# Nanobody substitutions against a DUF4258 domain-containing protein

The binder covers a face of the target made mostly of β-strands, with hydrophobic side chains flanked by charged and polar ones. The target is a DUF4258 domain-containing protein from Actinomycetes, possibly a single domain of it, and the binder is a 126-residue nanobody. All structures and outcomes here are computed, and none has been tested by experiment.

Target: MRIHLGLVTATPSVERKLRSKHRGLTLADVRAAIQWPAVCASAWDDHPEYGRRLMAIGNDGRGEIVCYLTPIPYWDEDADTWALRTAWRL

Starting binder: QVQLQESGGGLVQAGGSLRLSCAASGNTSSIGVTGWYRQAPGKERELVASIFGTGLTAYADSVKGRFTISRDNAKNTVYLQMNSLKPEDTAVYYCAAVTYRTLYDDGAGEENYGYWGQGTQVTVSS

Co-folded model of the target and the binder:
Amino acid sequence: MRIHLGLVTATPSVERKLRSKHRGLTLADVRAAIQWPAVCASAWDDHPEYGRRLMAIGNDGRGEIVCYLTPIPYWDEDADTWALRTAWRL
Amino acid sequence: QVQLQESGGGLVQAGGSLRLSCAASGNTSSIGVTGWYRQAPGKERELVASIFGTGLTAYADSVKGRFTISRDNAKNTVYLQMNSLKPEDTAVYYCAAVTYRTLYDDGAGEENYGYWGQGTQVTVSS
Repeated sequence: MRIHLGLVTATPSVERKLRSKHRGLTLADVRAAIQWPAVCASAWDDHPEYGRRLMAIGNDGRGEIVCYLTPIPYWDEDADTWALRTAWRL
Repeated sequence: QVQLQESGGGLVQAGGSLRLSCAASGNTSSIGVTGWYRQAPGKERELVASIFGTGLTAYADSVKGRFTISRDNAKNTVYLQMNSLKPEDTAVYYCAAVTYRTLYDDGAGEENYGYWGQGTQVTVSS
């Protein structure tokens, strides 16, 4: 896998969404599941209308977390830094 | 709109196999994830397996190694192959879907599944 999730970032708005709508999920939980050196599975989800997202699935020790991310900058598929769009526990 | 129709349920002896089918119709290109849920009497509904548009899959721990979710895109059908069935697998099994729009913005927690089939009964006798 060429994808390297070196740094996962989130806006305050995304962090509030996770906390309020996703059962108290935090950026720290997401980082534990998918940010290097964590091992996760990932694949590009490329929708013609809704755009392209990286999907990643990892485990933070409490269970599996699924994430959608975009690279920073958005065109750089070799990015080290990624913006979290959403995440939820399975 | 999307319509989901389950089939393949029935009565089977412990150790046996069944294959459930979830046929989708309508705006099927809008589906971002399909999941199988089950609900036994007196229990909360639980996610059994899911398959994403990416091809990635996820399973409940209780079914890992025994159940396999797959998709035939030409038939717009998702399957749940259920092997080594146990009496504890007895439940009504529901096919459900999350649209890409919901998936990308909100994810696929149970509350985000907007389309549900009617359910199919699976009964595993000892």

Numbering is sequential along each chain and follows no antibody scheme. At the outset, the binder's CDR2 loop lies across target S42, A43, M55 and I57, while CDR3 reaches D45, H47, Y50 and Y68. Both loops touch target W88.

## F to E at position 52 and Y to D at position 104

Binder F52, in CDR2, rests on target M55 and W88. Binder Y104, in CDR3, lies against target D45, H47, Y50, R53 and Y68 and hydrogen-bonds to the backbone of D45 and G51. The mutant is predicted to engage the target far less strongly than the starting design, and has no reliable pose. Trading two contact-making rings for carboxylates probably costs packing, though their effects cannot be separated.

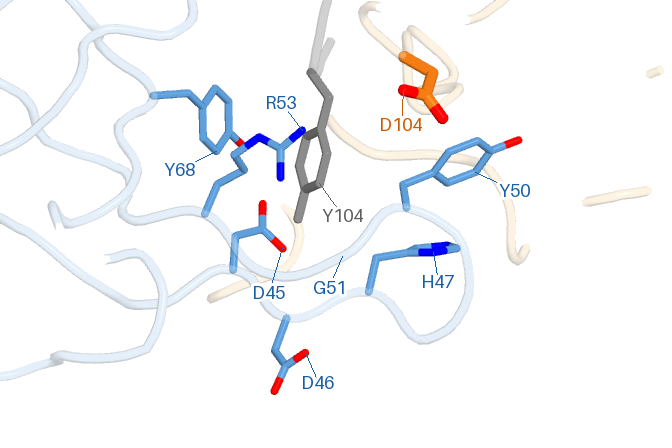
Y to D at position 104, overlaid on the earlier pose, with the old side chain gray, the new one orange and target residues including D45, H47, Y50 and Y68 blue. Dashes in these pictures mark polar contacts in a single prediction; the discussion ignores those that don't recur across predictions.

## G to E at position 109

Binder G109, in CDR3, grazes target W88. This substitution yields a much looser predicted binder, with no dependable placement. A charged side chain may be hard to accommodate in this version of the loop, but the contacts give no explanation.

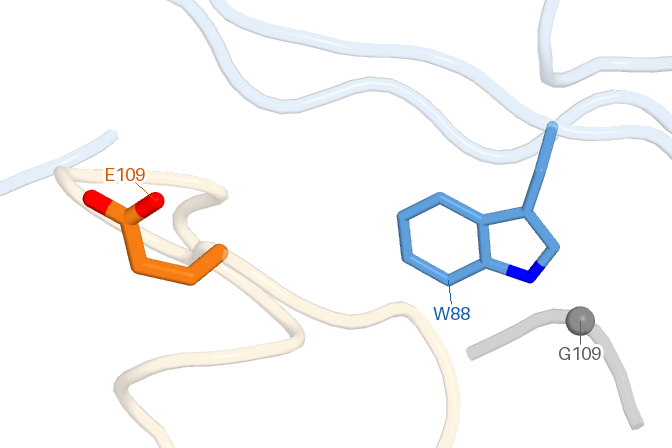
G to E at position 109, overlaid on the earlier pose beside target W88.

## F to Y at position 52

Binder F52 touches target M55 and W88. Tyrosine here is likely an improvement, and the mutant becomes the best design so far. The ring keeps both contacts, adds target I57 and V66, and hydrogen-bonds to W88. Binder T54 loses target A43 and binder Y100 loses target D45, but an aromatic ring with a polar tip seems to suit this hydrophobic patch well enough to compensate.

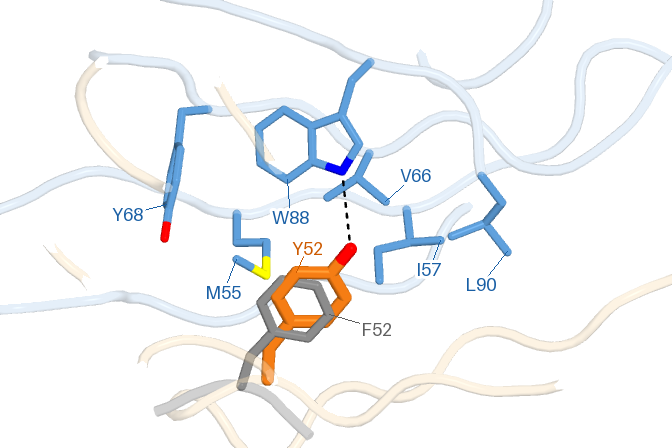
F to Y at position 52, with target M55, I57, V66 and W88.

## Y to V at position 52

Binder Y52 contacts target M55, I57, V66 and W88. The valine mutant is predicted to engage the target much less strongly than the best design so far. V52 reaches only M55, and binder T54 and L56 also lose contacts. New CDR3 backbone hydrogen bonds to target K17 and H22 do not make up for this. Valine is probably too short to span the patch.

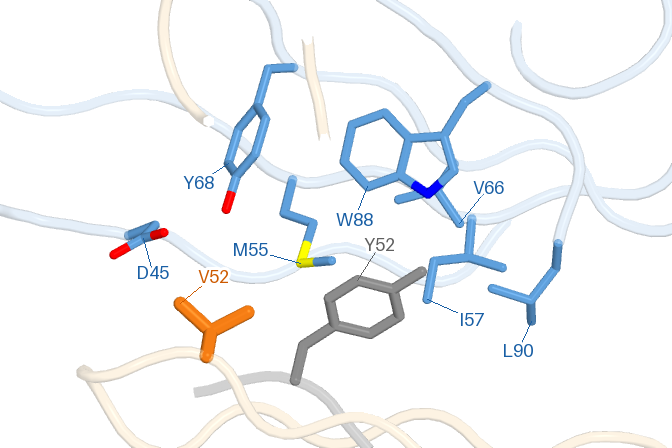
Y to V at position 52, with target M55, I57, V66 and W88.

## L to N at position 56

Binder L56, in CDR2, sits against target A41, S42, A43, M55 and I57. Asparagine yields a far looser binder in the prediction, which settles on no trustworthy pose. The amide is close to leucine in size, so the likely problem is a polar group on a largely nonpolar surface.

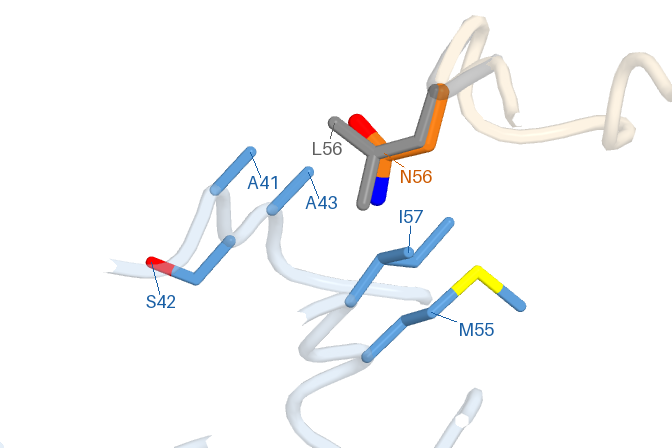
L to N at position 56, overlaid on the earlier pose with target A41, S42, A43, M55 and I57.

## S to I at position 50

Binder S50, in CDR2, only brushes target L90. Isoleucine is likely a major setback, and the modelled complex is uncertain. Although a hydrophobic side chain might seem a natural partner for leucine, its branched bulk may crowd the neighboring binder residues.

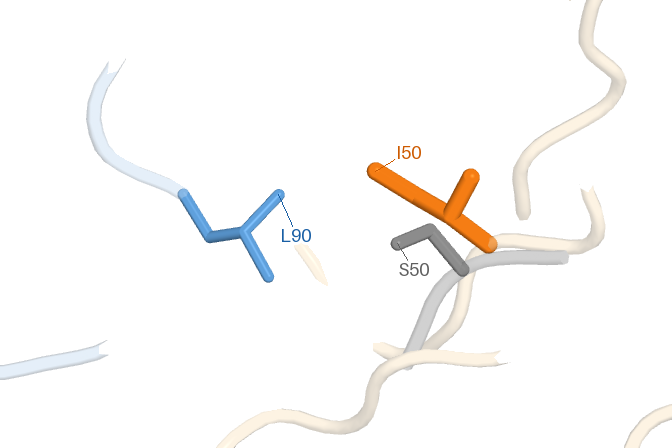
S to I at position 50, near target L90.

## D to E at position 105 and G to E at position 109

In CDR3, binder D105 makes slight contact with target K17, and binder G109 with target W88. The mutant is predicted to engage the target more strongly and becomes the best design so far, keeping Y52. The backbone of E105 hydrogen-bonds to K17, while E109 lies against target H22 and W88 and hydrogen-bonds to H22. Binder Y52 loses its hydrogen bond to W88, and binder L47 leaves target L90.

E109 alone fared poorly in the starting design, so its effect appears to depend on E105, Y52 or both. Neither glutamate can take sole credit.

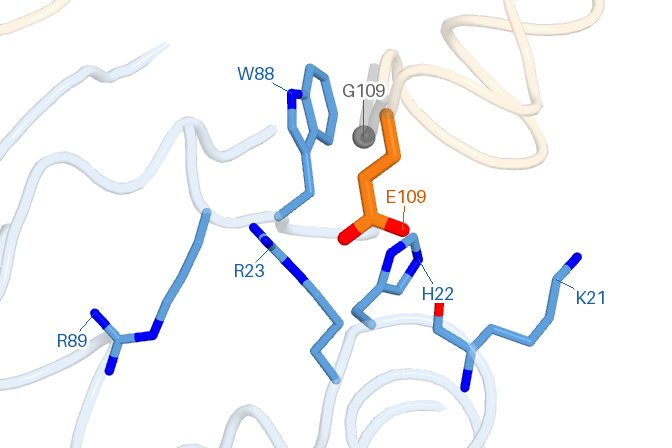
G to E at position 109, with target K21, H22, R23 and W88.

## Y to L at position 52 and Y to N at position 100

Binder Y52 now touches target M55, V66 and W88, and binder Y100, in CDR3, touches target H47 and Y50. Together these substitutions yield a much looser predicted binder without a credible pose. Losing the ring at 52 would fit the valine result, but position 100 may contribute too.

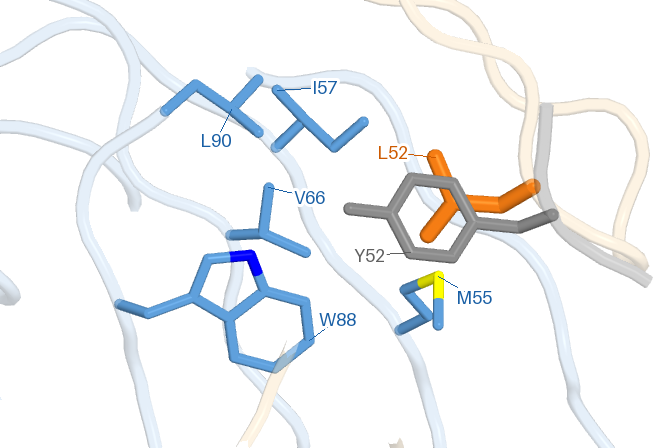
Y to L at position 52, with target M55, I57, V66 and W88.

## Y to R at position 100

Binder Y100 leans on target H47 and Y50. Arginine is likely an improvement, and this mutant, which retains Y52, E105 and E109, becomes the best design so far. R100 stays against H47, forms a salt bridge with target D45 and hydrogen-bonds to the backbone of D46. A long, positive side chain plausibly complements this acidic stretch better than tyrosine does.

Elsewhere, binder Y52 regains its hydrogen bond to target W88, while binder E105 and D106 lose their links to target K17 and K21.

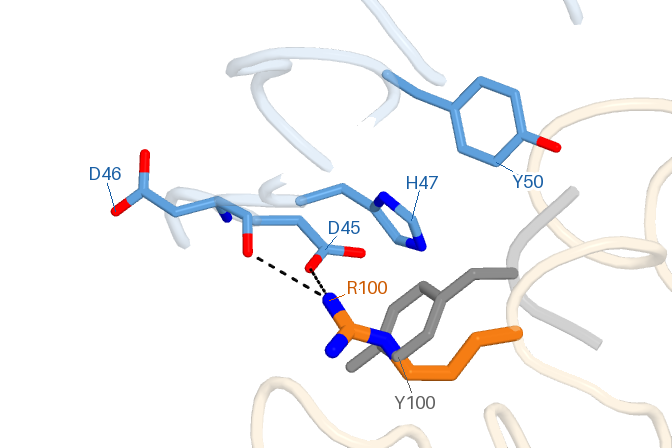
Y to R at position 100, with target D45, D46, H47 and Y50.

## Y to T at position 59

Binder Y59, in CDR2, hydrogen-bonds through its backbone to target E64. The mutant is predicted to engage the target about as strongly as the best design so far, and is not carried forward. T59 makes the same bond, which probably explains why the side chain matters little.

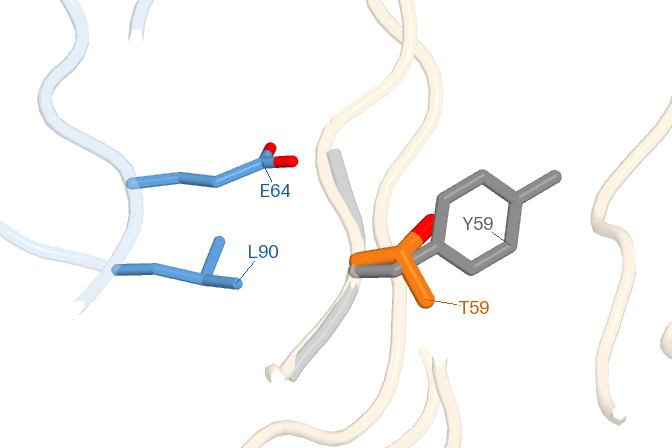
Y to T at position 59, with target E64 and L90.

## G to V at position 107

Binder G107, in CDR3, lies just within reach of target W88. Valine yields a far looser binder in the model. V107 has no consistent target contact, binder E109 slips off W88, and hydrogen bonds from binder Y52 to W88 and binder D61 to target N59 disappear. The loop may need a backbone shape that glycine adopts most easily.

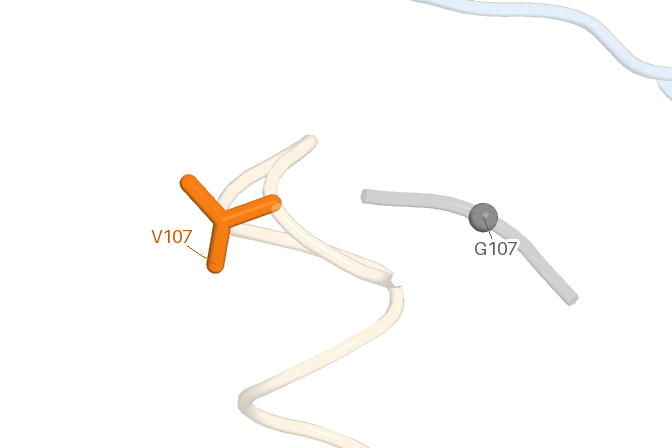
G to V at position 107, with the old binder overlaid on the new pose and no target residue close enough to draw.

## T to W at position 54

Binder T54, in CDR2, rests against target D45 and M55. Tryptophan is likely a large setback, leaving no convincing pose. The indole is probably too big for the space that threonine fills.

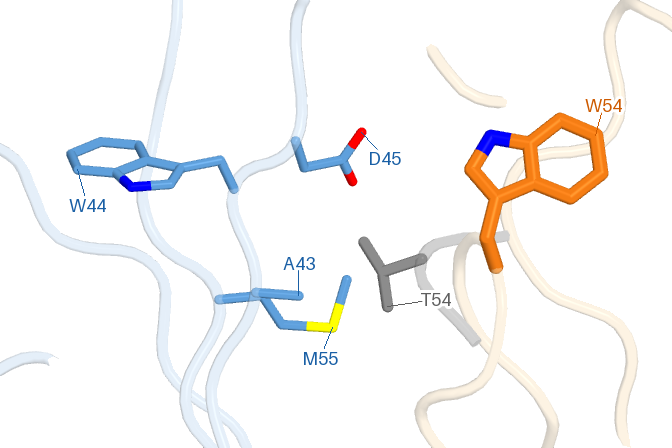
T to W at position 54, with target A43, W44, D45 and M55.

## E to T at position 109

Binder E109 touches target H22 and W88 and hydrogen-bonds to H22. The mutant is predicted to bind about as strongly as the best design so far, so E109 stays. T109 only skims target K21, H22 and W88, and binder E111 loses its salt bridge to target R23. These peripheral contacts seem dispensable in this background.

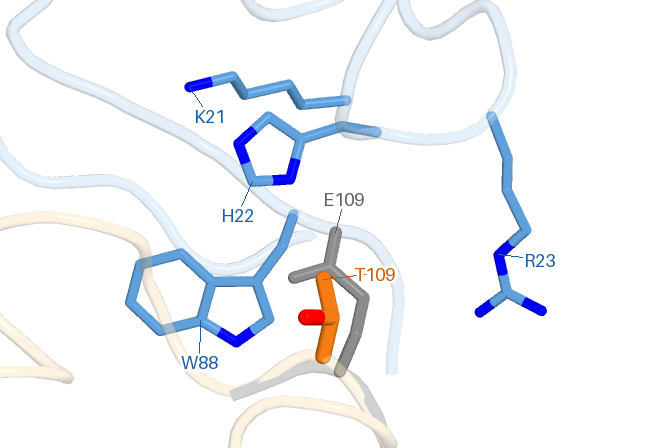
E to T at position 109, with target K21, H22, R23 and W88.

## G to N at position 107

Binder G107 has only a glancing contact with target W88. Asparagine yields a much looser predicted binder. N107 does settle against target H22 and W88 and hydrogen-bonds to H22. However, binder Y52 and D61 lose the same hydrogen bonds as with valine, and binder E111 parts from target R23. Two unlike side chains have similar effects, which suggests that the loop depends on glycine's small size or flexibility.

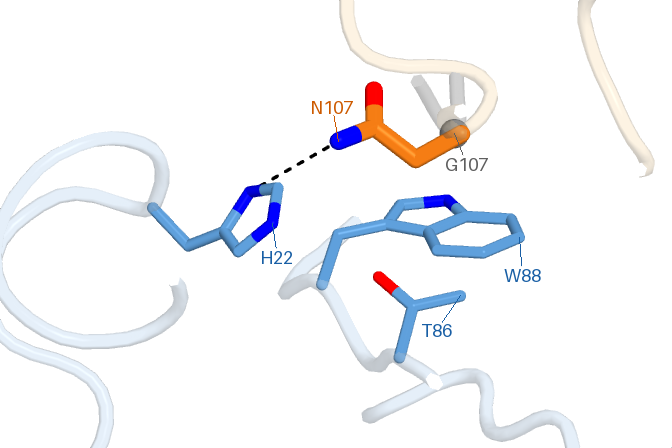
G to N at position 107, with target H22, T86 and W88.

## S to D at position 50

Binder S50 is in marginal contact with target L90. Aspartate is likely a wash, and serine is kept. D50 is equally marginal, and gains elsewhere roughly balance losses: target R23, for example, pairs with binder E109 instead of E111. Given the isoleucine result, this position may tolerate short polar side chains better than branched hydrophobic ones.

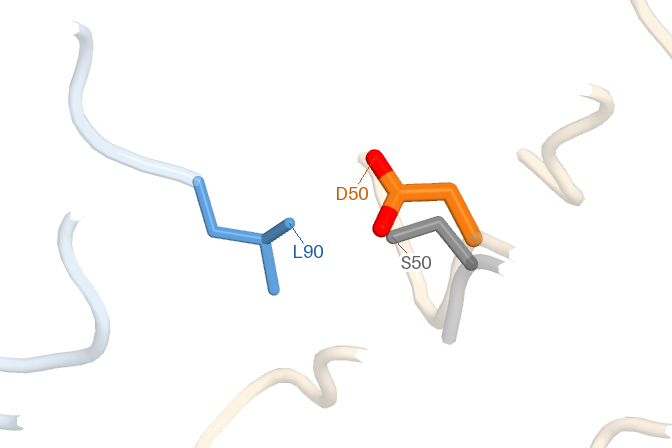
S to D at position 50, near target L90.

## Y to F at position 52 and L to Q at position 56

Binder Y52 covers target M55, I57, V66 and W88, hydrogen-bonding to W88, while binder L56 covers target A41 to A43, M55 and I57. The mutant is predicted to engage the target far less strongly than the best design so far, and its placement is unreliable. Both substitutions may contribute, since one reverses an earlier gain and the other again puts an amide on a nonpolar surface.

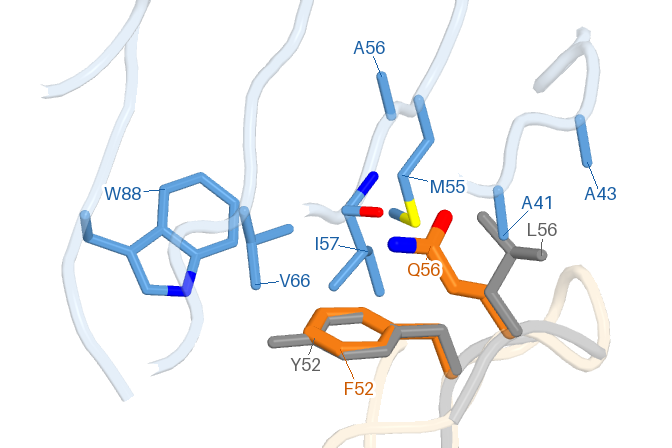
Y to F at position 52 and L to Q at position 56, overlaid on the earlier pose with target A41, A43, M55, I57, V66 and W88.

## L to F at position 56 and L to T at position 103

Binder L56 lies over target A41 to A43, M55 and I57, and binder L103, in CDR3, meets target W88. The pair yields a far looser predicted binder with no well-defined pose. Phenylalanine may overfill its site, or threonine may cover W88 poorly, and this mutant cannot distinguish the two.

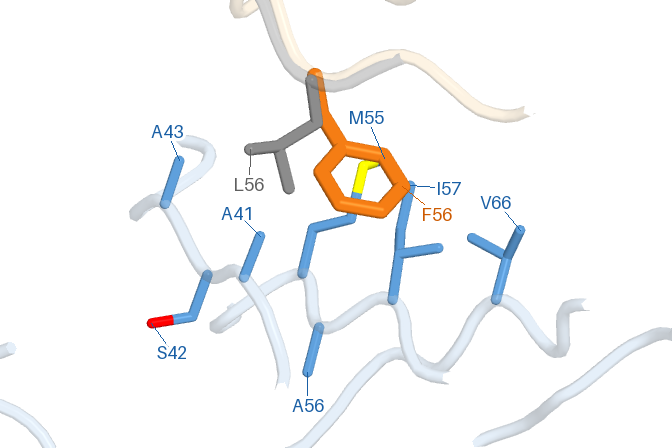
L to F at position 56, overlaid on the earlier pose with target A41, S42, A43, M55 and I57.

## E to D at position 111

Binder E111, in CDR3, forms a salt bridge with target R23. Aspartate is likely a severe setback. The shorter D111 holds no lasting target contact, binder Y52 leaves target W88, and binder L47, S50 and Y52 pick up target E64. Other mutants lose the R23 bridge at no apparent cost, so this wider shift is the more plausible cause.

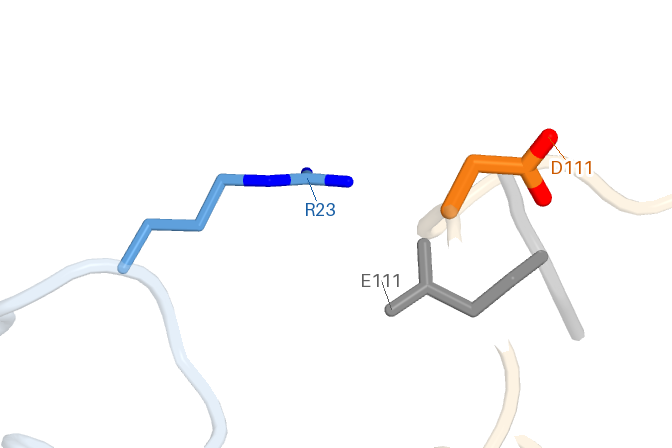
E to D at position 111, with target R23.

## What this target wants from a binder

The best design overall carries F to Y at position 52, Y to R at position 100, D to E at position 105 and G to E at position 109. It is predicted to bind far better than the starting design, with a confidently modelled interface.

Final binder: QVQLQESGGGLVQAGGSLRLSCAASGNTSSIGVTGWYRQAPGKERELVASIYGTGLTAYADSVKGRFTISRDNAKNTVYLQMNSLKPEDTAVYYCAAVTRRTLYEDGAEEENYGYWGQGTQVTVSS

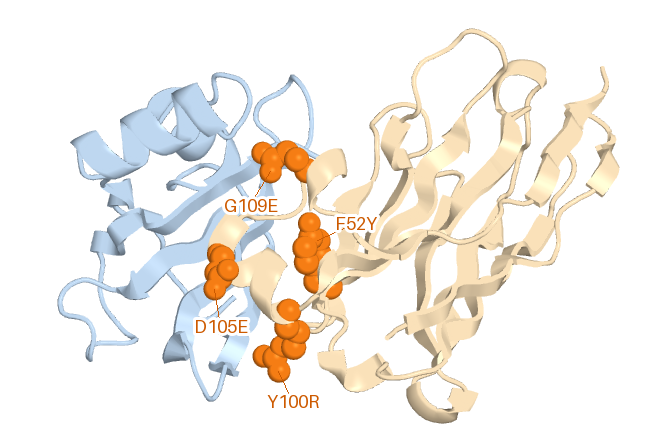
The final complex, with the target pale blue, the binder pale orange and the side chains that differ from the start shown as orange spheres.

The predictions favor close coverage of the target's hydrophobic patch around M55, I57, V66 and W88. In the binder, that means tyrosine at 52, leucine at 56 and a compact residue such as threonine at 54, with L103 and A108 also against W88.

Beside this patch, they favor arginine at binder position 100 to pair with target D45. Binder Y104 makes extensive contacts with target D45, H47, Y50, R53 and Y68, although it is never changed alone. The glutamates at binder positions 105 and 109 help as a pair in the Y52 background, and threonine serves about as well at 109 in the final design. Binder position 59 also accepts threonine, and 50 accepts aspartate.

The predictions argue against shrinking binder position 52, putting an amide at 56, adding hydrophobic bulk at 50 or 54, replacing G107 or shortening E111. A new contact at the rim appears to be worth little if the substitution disturbs the rest of the interface.